The target was an N-acetyltransferase domain-containing protein from Eggerthellaceae.

Target sequence: MPSVIRLCGVNEAMVDKNFAFRSERLSYRGITKEDAEIIVGWRSDPDNYKTFFNRRPITLEEHLAWFTNYLDDMTRYDFMVIDETGAPIGTVGLSGISTDACEISYMIGAKTARGKGYAKEAVRAATQLAFSEFGVRYVDARILPGNHASEKVVEGCGYAEVEHVFRIERADDAGGGCF

Starting minibinder sequence: MLILLIKSLLKNGRLFMSPEELERLKREFQEAKARGDEEELKRVFREILAFYRKWRYTNDPYGPANLFNVPAQ

In silico complex, binder last:
Amino acid sequence: MPSVIRLCGVNEAMVDKNFAFRSERLSYRGITKEDAEIIVGWRSDPDNYKTFFNRRPITLEEHLAWFTNYLDDMTRYDFMVIDETGAPIGTVGLSGISTDACEISYMIGAKTARGKGYAKEAVRAATQLAFSEFGVRYVDARILPGNHASEKVVEGCGYAEVEHVFRIERADDAGGGCF
Amino acid sequence: MLILLIKSLLKNGRLFMSPEELERLKREFQEAKARGDEEELKRVFREILAFYRKWRYTNDPYGPANLFNVPAQ
């Protein structure tokens, strides 16, 4: 007889997009359509994106198109990060969720919330969520060169560097060469 | 849970793949599902997820190329 324990017992239940959880000082809830303007404002602030590889703002229209697909994407869950006063301060999310792994991302969008250890707390809480609710074996953070603040956050959460990616571009595609 | 993850990615439309690859992966998914072939379902999922990650890297406003920092100080 085949090992059929999983044939009729496959659990098709999924984590709810409006799942909520807490850490010591912060609470987390799934992002909603109503969050669009504040999230776009954070993502489109030059002080936030100046260290990103893709250094440009996004529009509300771009966000809403993304959000429509996000609602149907069972491999991605993004959460609003809420501080002790009930104020939204950023986002933390898990993406590319597989049976083995996922990727983590975060943004402390509210400038007054920075320097308080909130990014580290949010990353730790979402990492634990990835293990407990999604059952992944590991969580990756993909951090671009020069983003030392994010490197320190994830290292403080116990992440270890596992690879480098080096890129060479054709000179005529690089807009004036590599150097 | 694997079947639902595969369905969500195939429905998403944000995959950098040809129509022929999409049709092949849909067929392989349905065949693995019908046989209850868990290892083949995992293989199909990993392949689809690789196409999704390719889209994310270049086109997702909240993807890895847009990971944010927290100022250290």
């Amino acid at each position: 007889m085949p090992s059929v324990i999983r044939l009729c017992g496959v659990n098709e239940a999924m984590v709810d997009k409006n799942f909520a959880f807490r850490s010591e000082r912060l609470s987390y809830r799934g992002i909603t359509k109503e969050d669009a303007e504040i999230i776009v404002g954070w993502r489109s602030d030059p002080d936030n994106y100046k260290t990103f590889f893709n250094r440009r703002p996004i529009t509300l229209e771009e966000h809403l198109a993304w959000f429509t697909n996000y609602l149907d994407d069972m491999t991605r869950y993004d959460f609003m990060v809420i501080d002790e006063t009930g104020a939204p301060i950023g986002t933390v999310g898990l993406s590319g969720i597989s049976t083995d792994a996922c990727e983590i991302s975060y943004m402390i969008g509210a400038k007054t919330a920075r320097g308080k250890g909130y990014a580290k707390e949010a990353v730790r809480a979402a990492t634990q969520l990835a293990f407990s609710e999604f059952g992944v074996r590991y969580v990756d953070a993909r951090i671009l060169p020069g983003n030392h603040a994010s490197e320190k956050v994830v290292e403080g959460c116990g992440y270890a560097e596992v690879e480098h990616v080096f890129r060479i571009e054709r000179a005529d595609d690089a807009g004036g060469g590599c150097f | 849970m694997l079947i639902l993850l595969i369905k969500s990615l195939l429905k998403n439309g944000r995959l950098f793949m040809s129509p022929e690859e999409l049709e092949r992966l849909k067929r392989e998914f349905q065949e693995a599902k019908a046989r209850g072939d868990e290892e083949e379902l995992k293989r199909v999922f990993r392949e689809i997820l690789a196409f999704y990650r390719k889209w994310r890297y270049t086109n997702d406003p909240y993807g890895p190329a847009n990971l944010f920092n927290v100022p250290a100080q």

All structures and effects on binding were computed, not measured.

The N12I mutant was predicted to bind far more tightly than the starting design and became the parent sequence. In the binder's first helix, Asn12 had only grazed the target's Asn69 and Asp73, whereas isoleucine rested against both. Binder Leu15 also replaced Arg14 as a partner of target Asn69. The branched, nonpolar side chain probably covered this surface better, although some contacts in the binder's C-terminal loop were lost.

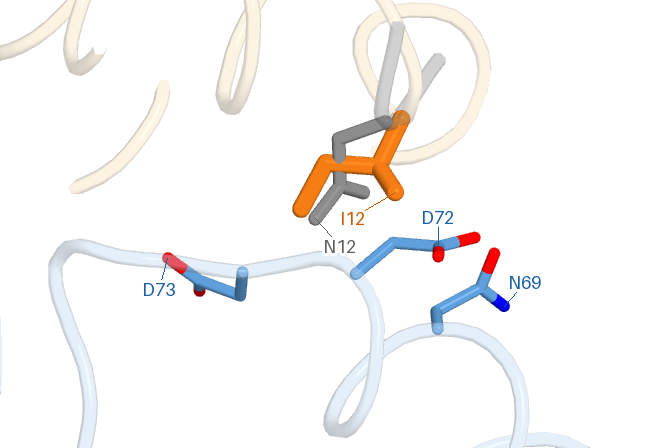
N12I near target Asn69, Asp72 and Asp73, with the old side chain in gray, the new one in orange and target residues in blue. Each close-up shows one of several predicted models, with close polar atoms joined by dashes; the text goes by what most predictions agree on, which may be fewer bonds.

R56Y+F68E left computed binding about unchanged, and the parent sequence was kept. In the binder's third helix, Tyr56 preserved arginine's hydrogen bond to target Ser95, giving up a salt bridge with Glu103 but also removing a positive charge near Arg76. In the loop, Phe68 had merely brushed target Asn48 and Thr51, while glutamate hydrogen-bonded to the Gly115 backbone and met Ala119 and Val153. Gains and losses may have cancelled.

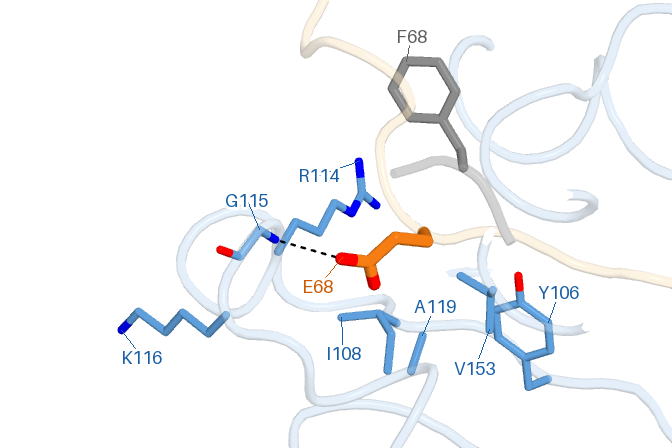
F68E with target residues including Gly115, Ala119 and Val153.

N69Y underperformed the parent sequence in silico and was dropped. The binder's loop residue Asn69 had lain at the fringe of target Ile108, Arg114 and Ala119, and tyrosine leaned on Arg114. Aromatic rings often pair well with arginine, so the contacts did not explain the decline.

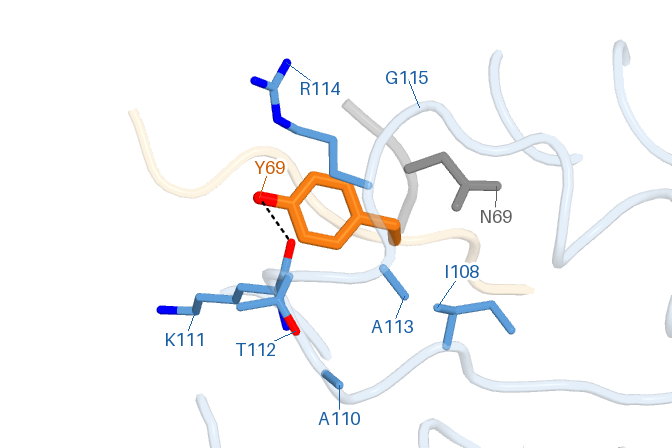
N69Y with target residues including Ile108, Arg114 and Gly115.

Computed binding went down sharply with L5F+Y52R, which was not retained. In the first helix, Phe5 kept leucine's contacts with target Met74 and Thr75 and extended to Ile97 and Ser98. In the third, Arg52 replaced tyrosine's hydrogen bond and packing against target Asp73 with a salt bridge. However, the binder shifted, and its Ser8 and Leu49 lost contacts with target Asp72 and Gly96, respectively. Either edit could have disturbed the seating of the helices.

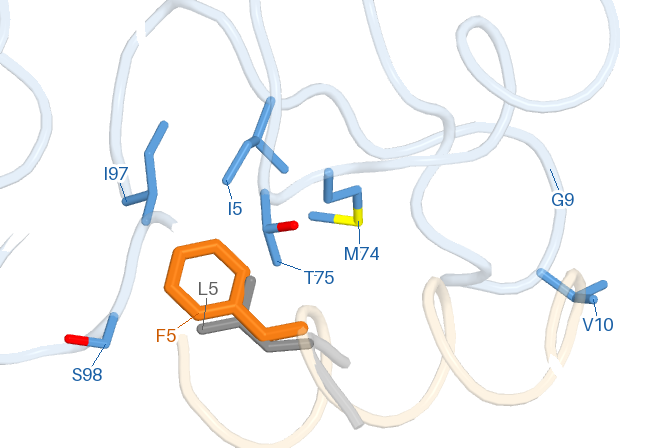
L5F with target residues including Met74, Thr75, Ile97 and Ser98.

By the model, Y62H+F68L was more likely to bind, and this mutant became the parent sequence. In the binder's loop, His62 lost tyrosine's contact with target Ile39 but stayed among Arg43, Ile58, His63 and Trp66, preserving hydrogen bonds to His63 and, through its backbone, Arg76. Leu68 settled against target Thr51 and Asn147, where phenylalanine had made only glancing contacts. Smaller side chains may have let the loop fit better, but neither edit was tested alone.

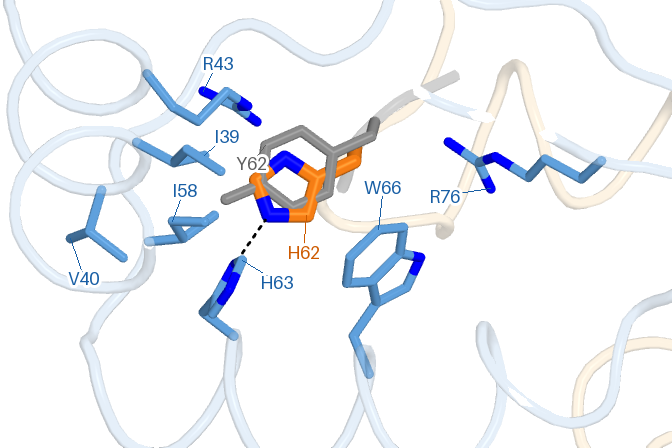
Y62H with target residues including Ile39, Arg43, Ile58, His63 and Trp66.

The L9I+F45Y mutant was predicted to bind much more weakly and was set aside. Ile9, in the first helix, touched target Thr75 as leucine had. Tyr45, in the third, kept phenylalanine's contacts with target Thr75 and Ser98 and added a hydrogen bond to the Ile97 backbone. Yet the binder moved, breaking the salt bridge from its Lys11 to target Asp72 and bringing its Arg53 near the similarly charged target Arg142. That displacement plausibly outweighed the new bond.

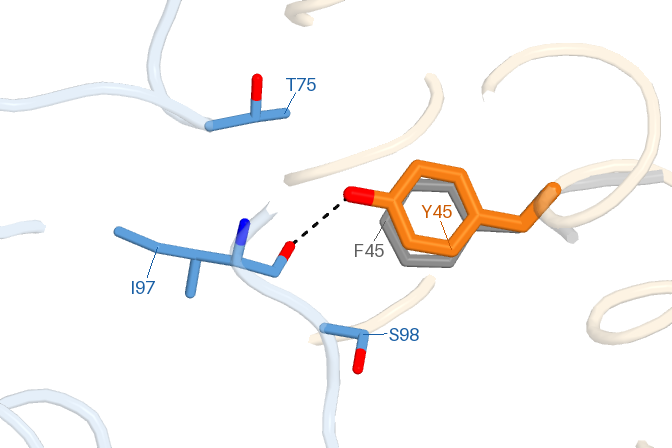
F45Y with target Thr75, Ile97 and Ser98.

R56Q+L68V performed about as well as the parent sequence in silico and did not replace it. Binder Gln56 retained the hydrogen bond to target Ser95, shedding both the attraction to Glu103 and the repulsion from Arg76. Binder residue 68 left target Thr51 and Asn147, with valine lying instead against Tyr106, Ala149, Ser150 and Val153. As with Tyr56, a neutral residue was tolerated alongside an edit at position 68, suggesting that the salt bridge was dispensable in these combinations.

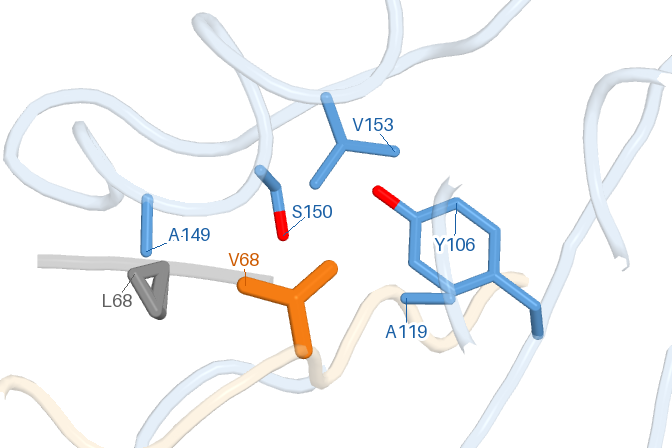
L68V, with the old binder laid onto the new pose, beside target Tyr106, Ala149, Ser150 and Val153.

P64W+N66I made the binder far less likely to bind, by the model, and was discarded. In the loop, Pro64 had rested on target Phe53, whereas tryptophan lay against Arg43 and Phe52. Binder Asn66 had hydrogen-bonded to the backbones of target Ile104, Tyr106 and Arg142. Isoleucine, whose side chain cannot form such bonds, contacted Phe53 and Arg142 in a shifted pose. Losing this polar anchor, proline's rigidity or both could have been responsible.

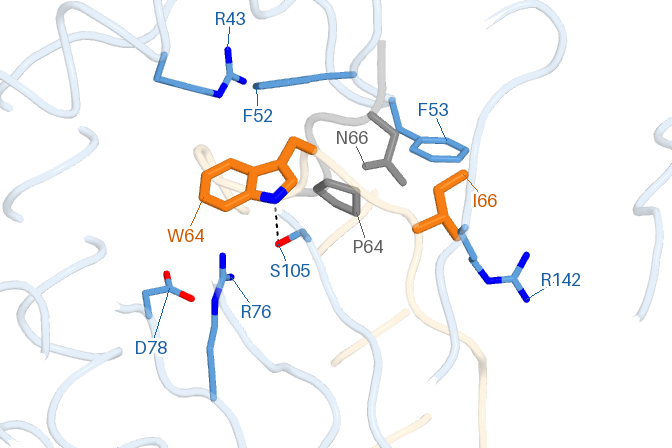
P64W+N66I, with the old binder laid onto the new pose, beside target Arg43, Phe52, Phe53 and Arg142.

With R56K, computed binding fell steeply, so the parent sequence stood. Lysine preserved the hydrogen bond to target Ser95 and the salt bridge with Glu103, though not arginine's packing against Ser95. The pose shifted, and the binder's loop lost contacts with target Phe52, Phe53 and Asn54. Since glutamine had also lacked that packing without a net penalty, the local contacts offered no clear explanation. Conserving the charge was evidently not enough.

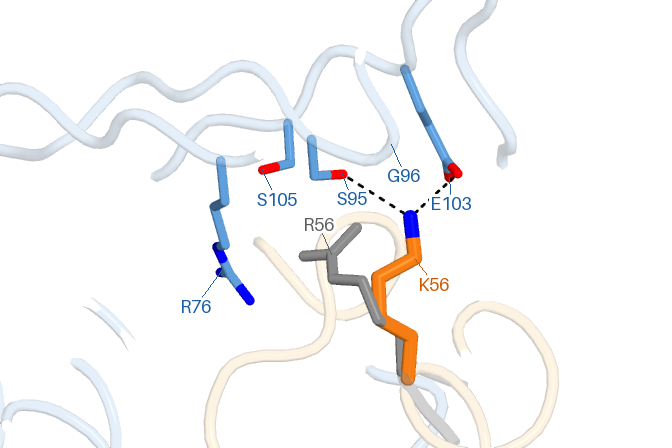
R56K with target residues including Arg76, Ser95 and Glu103.

P71D made no appreciable difference to predicted binding and was not adopted at this point. Near the binder's C terminus, Pro71 had had no consistent partner, while aspartate touched target Arg114. Binder Pro64 and Ala65 meanwhile lost their contacts with target Phe53 and Phe52, and binder Asn66 traded its bond to the Arg142 backbone for contact with Phe53, perhaps offsetting any gain.

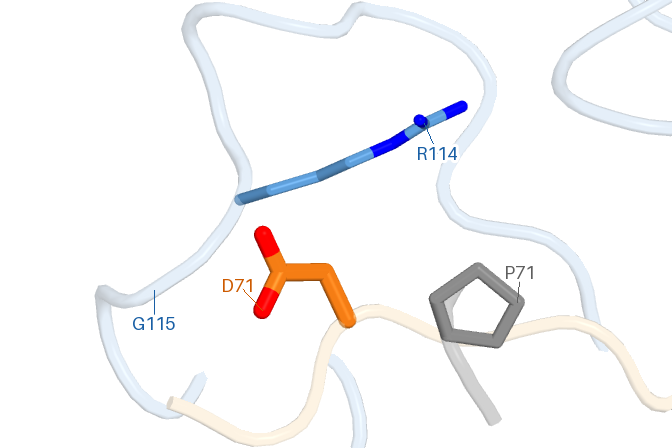
P71D, with the old binder laid onto the new pose, beside target Arg114 and Gly115.

The M1T+P61W mutant underperformed by a wide margin in silico and was not carried forward. At the binder's N terminus, threonine lost methionine's contact with target Glu12. In the loop, Pro61 had nestled against target Ile58, Glu62 and Trp66, with its backbone bonded to Arg43, but tryptophan only skimmed Asn54. Its neighbors Asp60 and His62 also lost contacts with target Trp66 and Arg43. The bulky ring probably dislodged this segment, although the two edits were not separated.

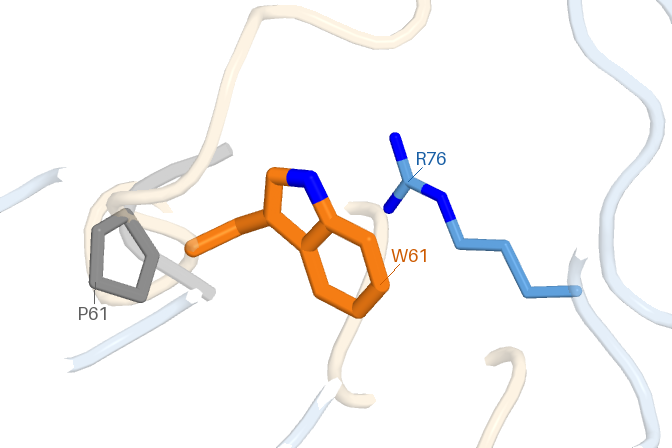
P61W, with the old binder laid onto the new pose, beside target Arg76.

Much weaker binding was predicted for P64L, which was also dropped. Leucine found no lasting partner in place of proline's contact with target Phe53. The binder shifted, and its Tyr52, Arg56 and Asp60 lost contacts with target Asp73, Ser95 and Asn54, respectively. Together with the mutant containing P64W, this suggested that the compact, rigid proline held the loop in a shape suited to the target.

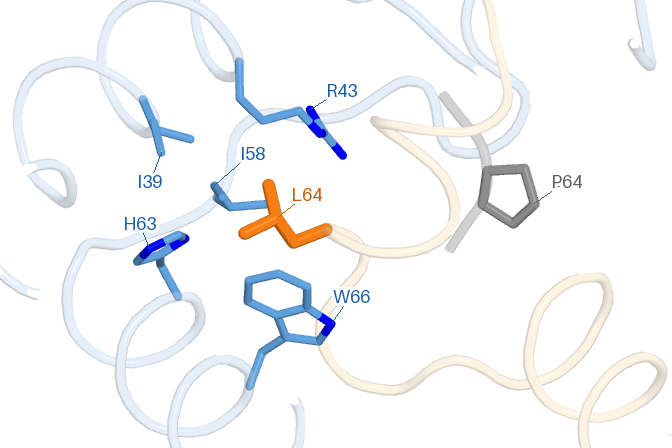
P64L, with the old binder laid onto the new pose, beside target Ile39, Arg43, Ile58, His63 and Trp66.

R53H+L67M lowered computed binding, leaving the parent sequence in place. In the third helix, the shorter His53 lost arginine's hydrogen bond to the target's Gly96 backbone. In the loop, Leu67 had touched target Thr51 and Phe52 and made backbone hydrogen bonds to Asn147 and Ser150. Methionine instead lay against Met107, its backbone pairing with that of Tyr106. Either the missing helix contact or the rearranged loop might have caused the decline.

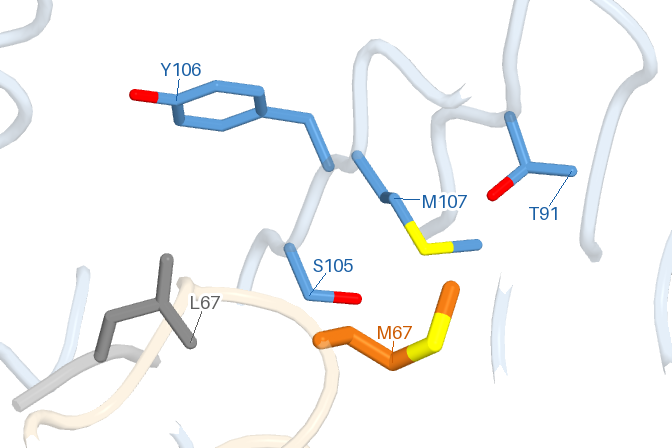
L67M, with the old binder laid onto the new pose, beside target Ser105, Tyr106 and Met107.

L67N+P71D outperformed the parent sequence in silico and replaced it. Binder Asn67 gave up leucine's contacts with target Thr51 and Phe52 but hydrogen-bonded to Asn48 and the Ile108 backbone, touched Met107 and kept its backbone bond to Ser150. Binder Asp71, unlike proline, bonded to the backbones of target Gly117 and Tyr118, and binder residues 64 to 66 gained backbone hydrogen bonds. Because P71D alone had been neutral, the improvement appeared to need Asn67, whose amide may have positioned the loop so that aspartate could engage.

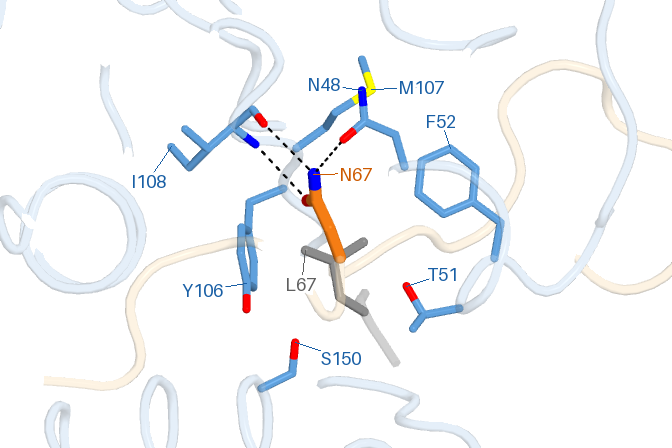
L67N with target residues including Asn48, Met107, Ile108 and Ser150.

The double reversion I12N+N67L was far less likely to bind, by the model, and the parent sequence was retained. Binder Asn12 only grazed target Asn69 and lost isoleucine's contact with Asp73, while binder Leu15 also left that site. Binder Leu67 still touched target Met107 but lacked asparagine's hydrogen bonds to Asn48, Ile108 and Ser150. This agreed with the earlier gains, without showing how much each reversion cost.

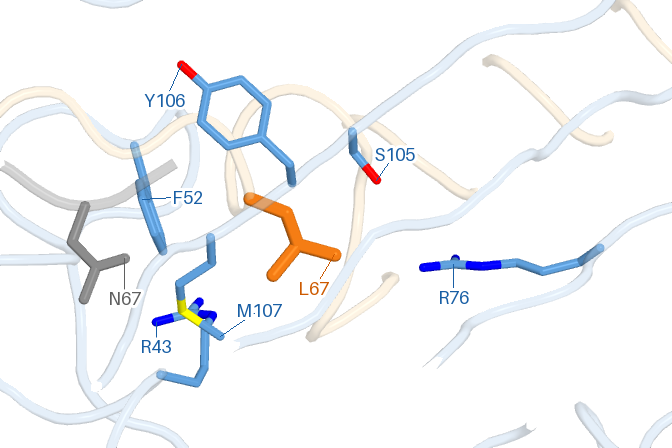
N67L, with the old binder laid onto the new pose, beside target Phe52, Ser105, Tyr106 and Met107.

The best design overall carried N12I+Y62H+L67N+F68L+P71D. It was predicted to bind far more tightly than the starting design, with a confidently modelled interface.

Final sequence: MLILLIKSLLKIGRLFMSPEELERLKREFQEAKARGDEEELKRVFREILAFYRKWRYTNDPHGPANNLNVDAQ

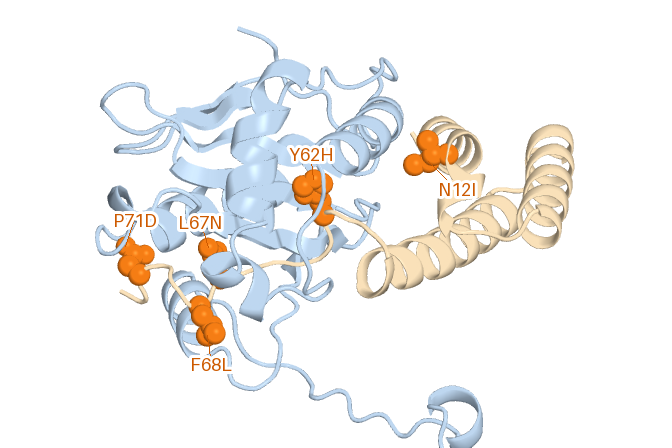
The final complex, with the target in pale blue, the binder in pale orange and side chains differing from the start as orange spheres.

Along the binder's helices, the predictions favored nonpolar cover for the target's Asn69 and Asp73 to Thr75, most clearly through Ile12, supported by Leu5, Leu9 and Leu15. Binder Phe45 lay against target Ser98, while binder Lys11 and Tyr52 supplied a salt bridge to Asp72 and a hydrogen bond to Asp73. Every residue tried at binder position 56 bonded to target Ser95, but arginine was the best-supported choice and lysine a poor substitute.

In the binder's loop, the predictions favored Asp60, Pro61 and His62 around target Arg43, Trp66 and Arg76, and proline at position 64 against target Phe53. Further along, they favored small polar side chains able to bond to the target's backbone: Asn66 at Tyr106 and Arg142, Asn67 at Ile108 and, in its company, Asp71 at Gly117 and Tyr118. Position 68 appeared more permissive, with leucine retained. The predictions disfavored replacing Pro64, placing tyrosine at position 69 and, on the evidence of paired edits, putting tryptophan at position 61 or a nonpolar residue at position 66. They also argued against altering the established helix contacts at positions 5, 9, 45 and 52, where paired edits added a hydrogen bond or salt bridge but displaced the binder.